The target was a helix-turn-helix protein from Eubacteriales, possibly a single domain: MERKTLYLTTEKELRTYMHPLRQKILFLLGRNKDGMTAKQLADALGVAPSSAGHHLAELEAAGLAELARTEKIHGFTAKFYRATNVSISLGKLPAEAAGVRRAVLQNHVSENFNRWADTMDSSDRAGVPSSPEIGELLSGTLYLSKQDMAVLNKLRTFCDAHAQPTEGTAPYEFTLFYARTGDEE

The starting design was a 67-residue minibinder: MSTKEFLLRQLKEYKTDALRDTGFKSLEELQAAYEAGVSELARLYFNPIQILAAFIGDPEAFERFLQ

Structure prediction before any mutation:
Amino acid sequence: MERKTLYLTTEKELRTYMHPLRQKILFLLGRNKDGMTAKQLADALGVAPSSAGHHLAELEAAGLAELARTEKIHGFTAKFYRATNVSISLGKLPAEAAGVRRAVLQNHVSENFNRWADTMDSSDRAGVPSSPEIGELLSGTLYLSKQDMAVLNKLRTFCDAHAQPTEGTAPYEFTLFYARTGDEE
Amino acid sequence: MSTKEFLLRQLKEYKTDALRDTGFKSLEELQAAYEAGVSELARLYFNPIQILAAFIGDPEAFERFLQ
């Protein structure tokens, strides 16, 4: 099933999305398909419940998180939140926001690279042999026909189909960007 | 709002939230905890702070905005 795209089009939405604690909240919510309460998030993050609650409210207002269910426990109502099942796109920002869009995207890529590098450094310190199952960084130039481009569409479908945890899977952080840099031969 | 103003505003928010959530009294203490590897929360906040500060590339503007 194809995921809906949420377009972030305002500076407020961008600030909400790029905040590091809120990014961690979205990751935690994504891994817990049954949802999480503000208290559970606070405990996982090491912050006060009021801080987790504030960030959840900001995410909910931006459409990035939603109330999944409630549960009554000994007279207390527990609210469980989940990450909205959407793909995030900055593709509809106005032209005058190009500098901000670049900064947000570059920040995202840099954070992913830093986590990848931390993982590689940790594996090296532990004496673990390199392997694709630990992680890779691939870079280069591909020469693709129009028929070959279908592979990239299949990759998108593959990523959407593997966006949720299932039994026997491990989480891999993934970033891909590419651009056509020349004309056909 | 200019890209620099946007980024400085983000840095101020990150500093405020980082100090509140970690309990550190200054960015210097946050950085020390990050460098010592003793706080995941310090790492969560300090990495983005470093990235945005480097992208701004204007240390005087950074100091004025955060003071």
């Amino acid at each position: 099933m194809e995921r809906k795209t949420l377009y972030l089009t305002t500076e407020k939405e961008l600030r909400t999305y790029m905040h590091p604690l809120r990014q961690k909240i979205l990751f935690l919510l994504g891994r817990n398909k049954d949802g999480m309460t503000a208290k559970q998030l606070a405990d996982a993050l090491g912050v006060a419940p009021s801080s987790a609650g504030h960030h959840l409210a900001e995410l909910e207002a931006a459409g990035l998180a939603e109330l999944a269910r409630t549960e009554k426990i000994h007279g207390f109502t527990a609210k469980f939140y989940r990450a909205t099942n959407v793909s995030i796109s900055l593709g509809k920002l106005p032209a005058e926001a190009a500098g901000v869009r670049r900064a947000v995207l570059q920040n995202h890529v840099s954070e992913n690279f830093n986590r990848w590098a931390d993982t590689m450094d940790s594996s090296d310190r532990a004496g673990v042999p390199s392997s694709p199952e630990i992680g890779e960084l691939l870079s280069g130039t591909l020469y693709l026909s129009k028929q070959d481009m279908a592979v990239l569409n299949k990759l998108r479908t593959f990523c959407d189909a593997h966006a949720q945890p299932t039994e026997g899977t491990a989480p891999y952080e993934f970033t891909l960007f590419y651009a056509r840099t020349g004309d056909e031969e | 709002m200019s890209t620099k103003e946007f980024l400085l505003r983000q840095l101020k928010e990150y500093k405020t939230d980082a100090l509140r959530d970690t309990g550190f009294k200054s960015l210097e203490e946050l950085q020390a905890a990050y460098e010592a590897g003793v706080s995941e929360l310090a790492r969560l906040y300090f990495n983005p702070i470093q990235i945005l500060a480097a992208f701004i590339g204007d240390p005087e503007a950074f100091e004025r905005f955060l003071q």

The site was mostly helical, taking in target residues E11 to K24, L45 to H55 and E96 to N114. The binder met it mainly through helices 1 and 3. All structures and binding changes here were computed, and none was confirmed by measurement. Each variant was built on the baseline, the best design up to that point, and every substitution was in the binder.

M1R+L52W+F55L changed three hydrophobic residues: M1 touched target E11, L52 lay against target M18 and N107, and F55 against target A103 and Q106. Next to the baseline, this variant was predicted to bind far worse. No reliable pose emerged. Tryptophan may have been too bulky at 52, though either companion could have been responsible.

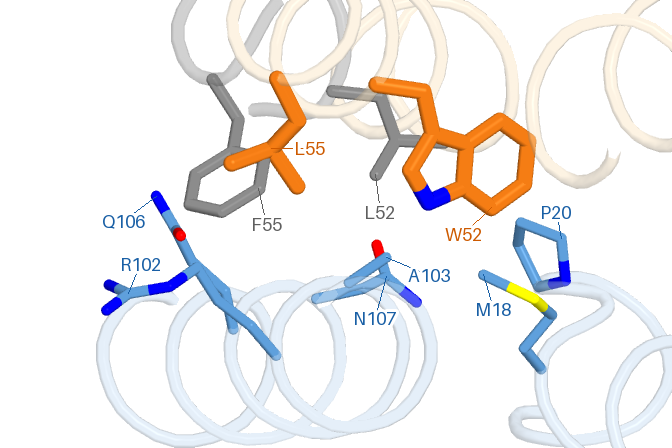
F55L and L52W near target M18, A103, Q106 and N107, with old side chains gray, new ones orange and target residues blue. Here and below, any dashes link polar atoms that lie close in one sampled model; the text goes by what most predictions agree on, which may be fewer bonds.

D17Q+L41R replaced D17, which hydrogen-bonded to target H19, and L41, which rested on target V47. The pair greatly weakened the predicted association, leaving the binder's position uncertain. A charged arginine is plausibly a poor partner for valine.

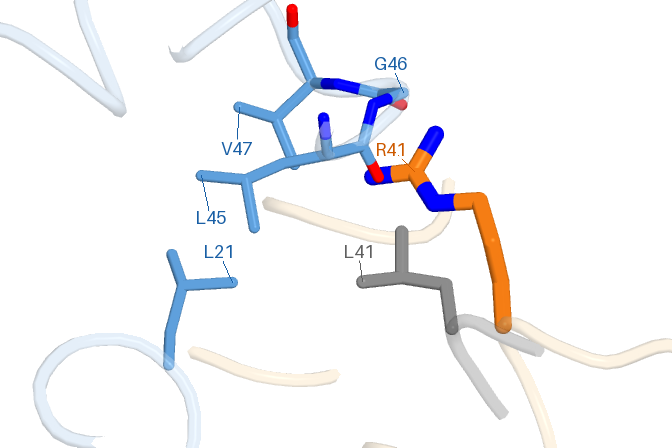
L41R near target L45 and V47, overlaid on the baseline pose.

R9E+D21E altered R9, close to the like-charged target R15, and D21, which touched target V47 and hydrogen-bonded to target S51. What this did to predicted binding was reduce it sharply, with no dependable pose. Removing a repulsion sounds helpful, but the longer glutamate at 21 may have spoiled the fit to S51.

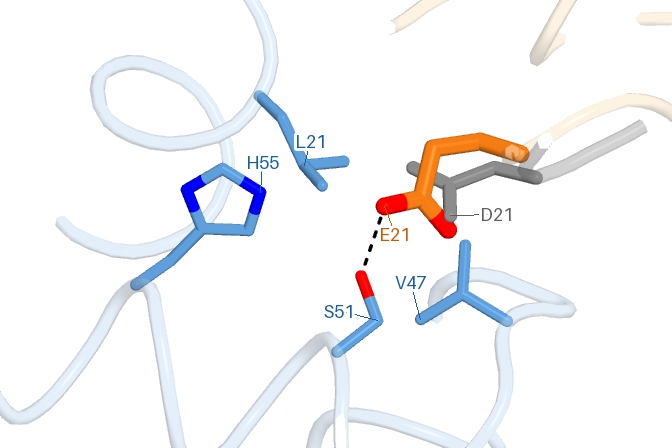
D21E near target V47, S51 and H55.

Q10L+E13Q+L52N involved Q10, against target R15 and M18; E13, which touched target H19 and formed a salt bridge with target R22; and L52, on target M18 and N107. The model suggested that these left affinity lower. The binder shifted: L10 kept M18, Q13 only grazed R15, and N52 had no stable contact. Binder D17 now paired with R22, but losing a charge at 13 and hydrophobic packing at 52 probably cost more.

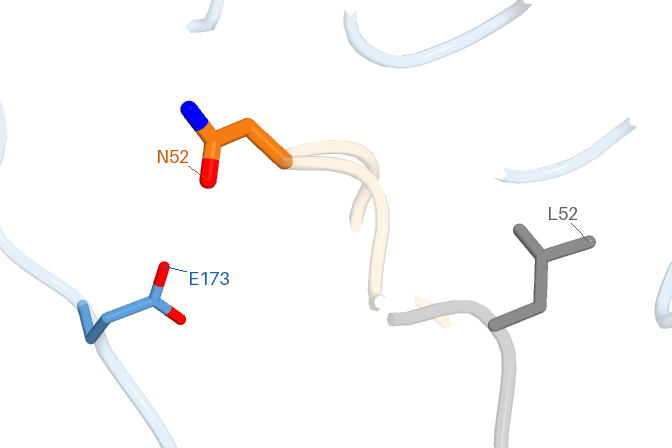
L52N and target E173, with the old binder overlaid on the new pose.

F6Q+E13H changed E13 together with F6, whose ring nestled among target E11, L14, R15, M18, V100 and V104. Introducing them was predicted to lower binding drastically, and no convincing complex formed. Polar glutamine would probably fill that largely hydrophobic pocket poorly, although histidine also removed the negative charge at 13.

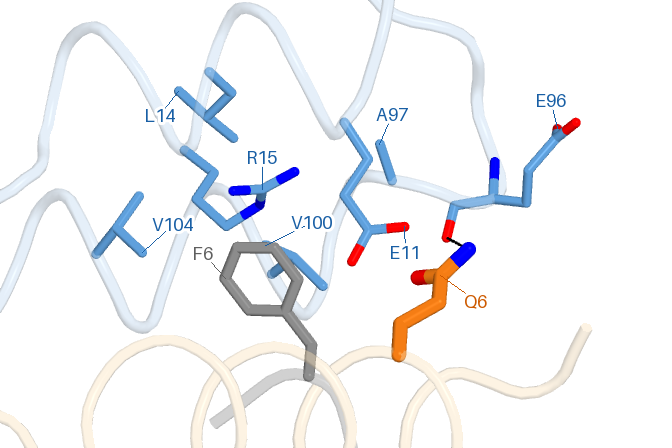
F6Q among target L14, R15, V100 and V104.

R20K+L52I swapped R20, which just brushed target H55, and L52, the partner of target M18 and N107. Introduced into this binder, the pair was a major setback for predicted binding. The pose was unresolved, so contacts could not explain why such conservative changes did so much.

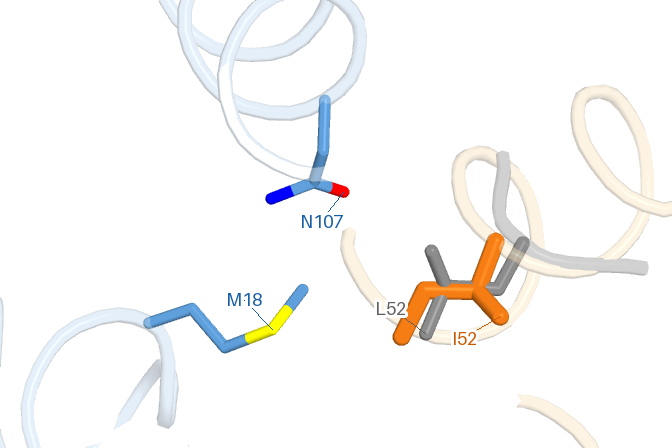
L52I near target M18 and N107, overlaid on the baseline pose.

Y14F+D17V altered two neighbors of target H19. Y14 lay on target H19 and P20 and hydrogen-bonded to the backbone of target M18, while D17 bonded to H19 itself. Compared with the baseline, the variant was expected to bind much worse, and it had no trustworthy pose. Neither new side chain can hydrogen-bond, which may have left this patch short of polar partners.

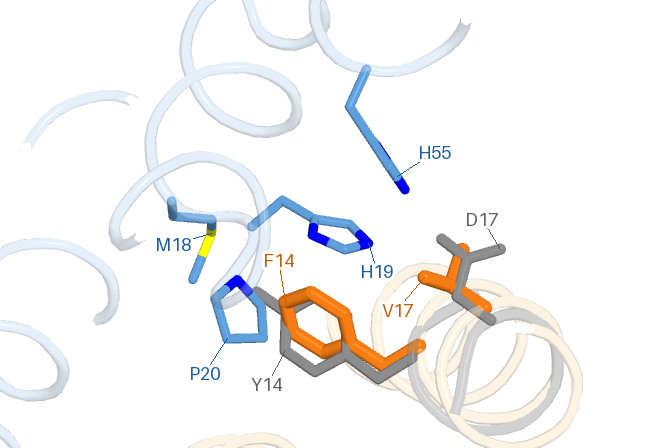
Y14F and D17V near target M18, H19 and P20, overlaid on the baseline pose.

L41K+Y45F changed L41, on target V47, and Y45, on target H19 and P20. These severely weakened the modelled association, and the binder could not be placed reliably. Phenylalanine preserved the ring, so the charge beside V47 seemed the likelier culprit.

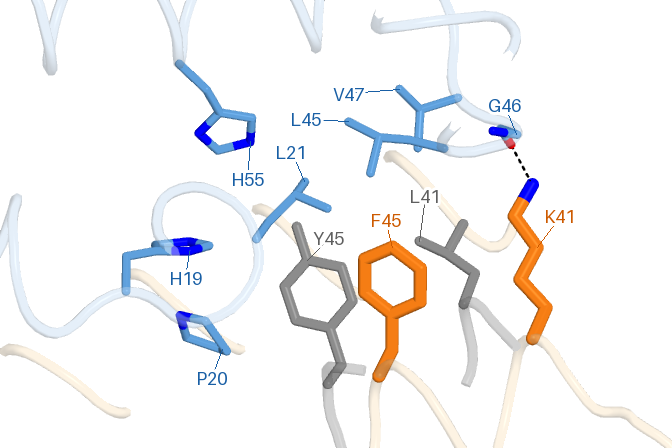
Y45F and L41K near target H19, P20 and V47.

Y14H+L41E+L52F revisited the contacts with target M18 through P20, V47 and N107. The predicted effect was a steep drop in binding, again without a settled pose. Charges of both signs at 41 had now fared badly, consistent with a need for a hydrophobic residue, though none was tested alone.

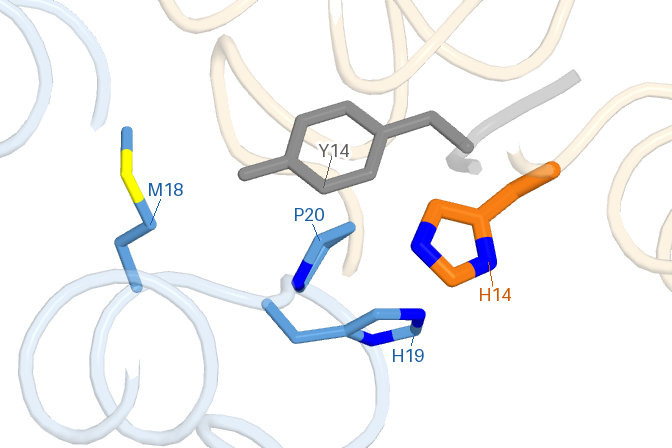
Y14H near target M18, H19 and P20, overlaid on the baseline pose.

Q10Y+D21S+I51S replaced Q10, on target R15 and M18; D21, by target V47 and S51; and I51, on target S110. Computed affinity appeared to end up far lower. With no firm pose, crowding by tyrosine could not be separated from packing lost to the small serines.

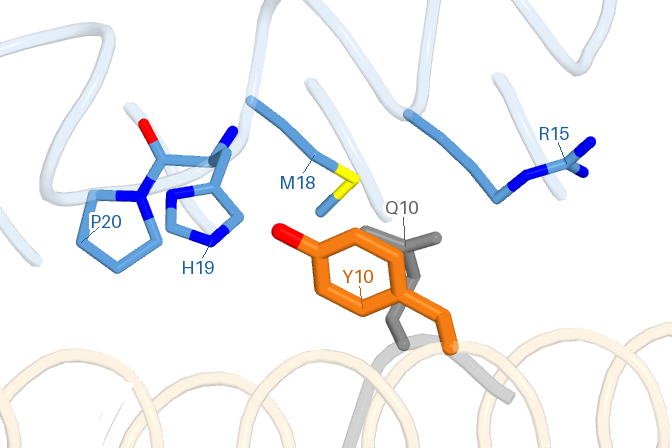
Q10Y near target R15 and M18, overlaid on the baseline pose.

D17N+I51Q changed the hydrogen-bond partner of target H19 and the isoleucine against target S110. Introducing these lowered predicted binding greatly and left the pose in doubt. Asparagine keeps aspartate's shape, so the charge at 17 may have mattered, as may the hydrophobic surface at 51.

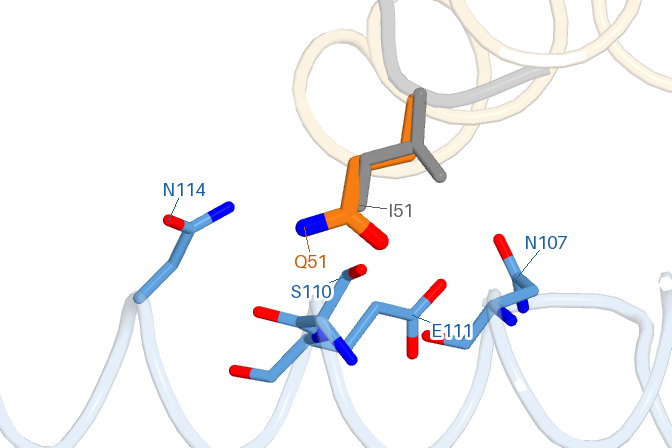
I51Q near target N107, S110 and E111.

Y14W+F55Q exchanged Y14, beside target M18, H19 and P20, and F55, on target A103 and Q106. In this binder, the pair was an improvement for predicted binding, and it became the baseline. W14 lost the backbone hydrogen bond but packed against all three residues, Q55 kept both contacts, and binder Y45 gained target L21. A broader ring may have compensated for the bond, while glutamine plausibly suited the partly polar surface at Q106.

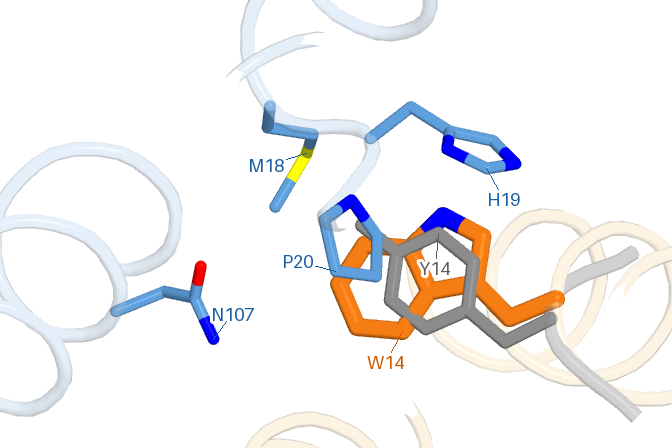
Y14W near target M18, H19 and P20.

M1F+L41I+N47Q altered M1, on target E11; L41, on target V47; and N47, which had no lasting contact. Next to the new baseline, this variant was predicted to bind worse. F1 and I41 kept the same partners, Q47 found none, and binder Q10 lost a hydrogen bond to target R15. Isoleucine's branched shape may have fitted less well, but the contacts offered little explanation.

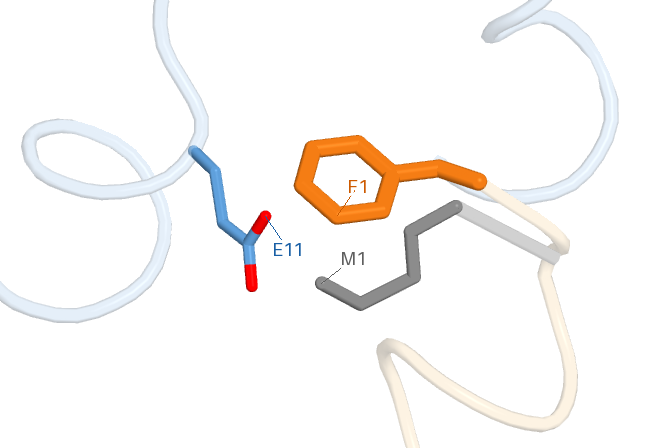
M1F beside target E11.

R20V+D21S replaced R20, now without a steady partner, and D21, against target V47 and S51. The pair markedly weakened the predicted association. V20 made no stable contact, and S21 kept the S51 hydrogen bond but lost V47. Binder D17 gained a bond to target H55, while binder E13 left target H19. Aspartate's particular size and charge may have mattered more than the bond alone.

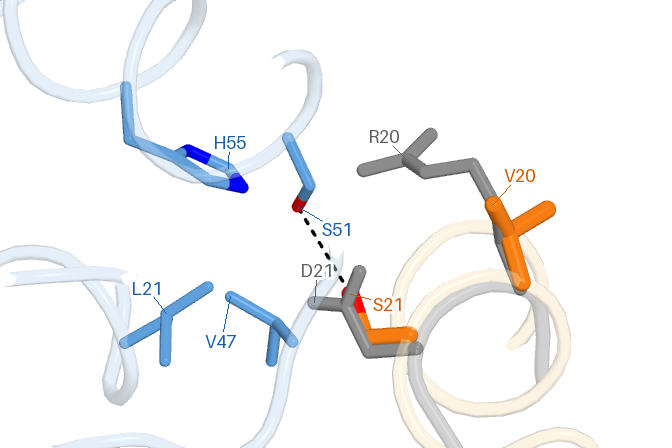
D21S and R20V near target V47, S51 and H55.

M1F+T16E+E28R changed M1, on target E11, and two residues with no steady target contact. What this did to predicted binding was improve it, and all three were carried forward. F1 now packed against target T10, E11, P94, A97 and V100, while E16 and R28 stayed clear of the target. The ring's wider reach may have outweighed contacts lost by binder Q10 and Y45. However, M1F had earlier reached only E11 in a losing variant, so its value seemed to depend on context.

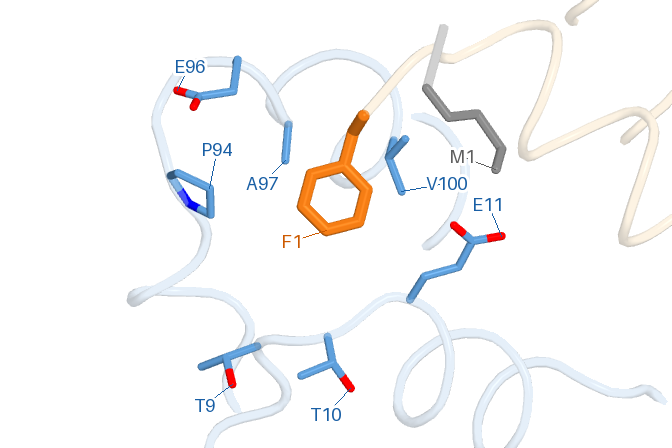
M1F among target T10, E11, P94, A97 and V100.

L27M+N47Q involved L27, which had no steady target contact, and N47, which lightly touched target E111. The model suggested that these left affinity higher, and both were kept. M27 remained off the interface, but Q47 hydrogen-bonded to target N114. Binder R43 switched its salt bridge from target D118 to E111, and binder T3 gained target V100 and a bond to the target E96 backbone, although a few contacts were lost. Glutamine's extra length probably helped, but only in this setting, since it had found no partner earlier.

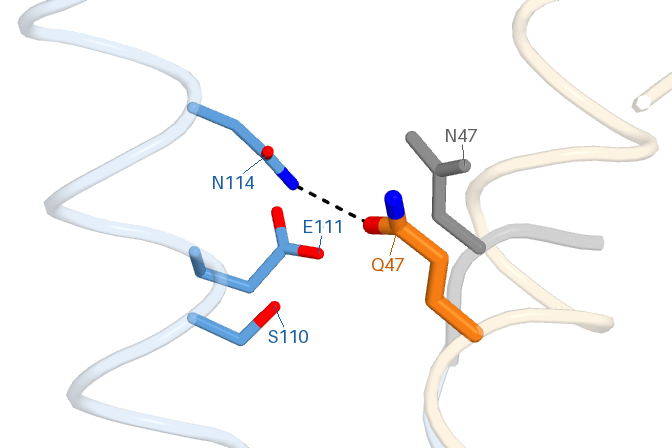
N47Q near target S110, E111 and N114.

That variant was the best overall, carrying M1F+Y14W+T16E+L27M+E28R+N47Q+F55Q. It had a confidently modelled interface and was predicted to bind far better than the start: FSTKEFLLRQLKEWKEDALRDTGFKSMRELQAAYEAGVSELARLYFQPIQILAAQIGDPEAFERFLQ

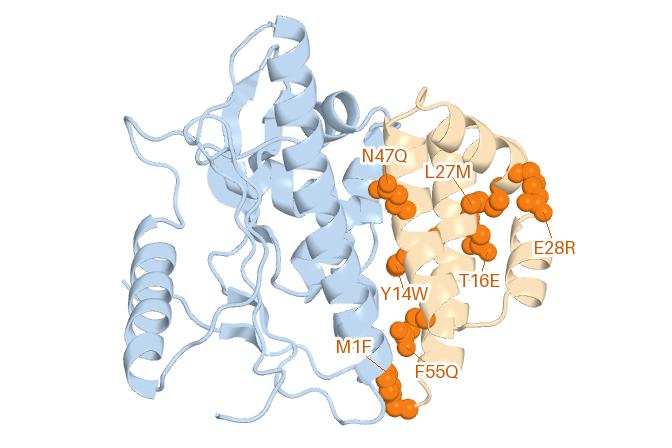
The final complex, with the target pale blue, the binder pale orange and the changed side chains as orange spheres.

Since substitutions always came in groups, the preferences at individual positions remain inferences. The predictions favored aromatic rings at binder 6, in the target's L14, M18 and V100 pocket, and at 14 and 45, over target H19 and P20, with tryptophan at 14. Phenylalanine at 1 could extend that packing toward target A97. They favored leucine at 41 against target V47, leucine at 52 against target M18, and isoleucine at 51.

Among polar contacts, they favored aspartates at 17 and 21 for target H19 and S51, glutamate at 13 near the target's arginines, arginine at 43 for target E111, and glutamines at 47 and 55. They argued against charge at 41, polar residues at 6, 51 or 52, and even conservative replacements at 17, 21 or 52.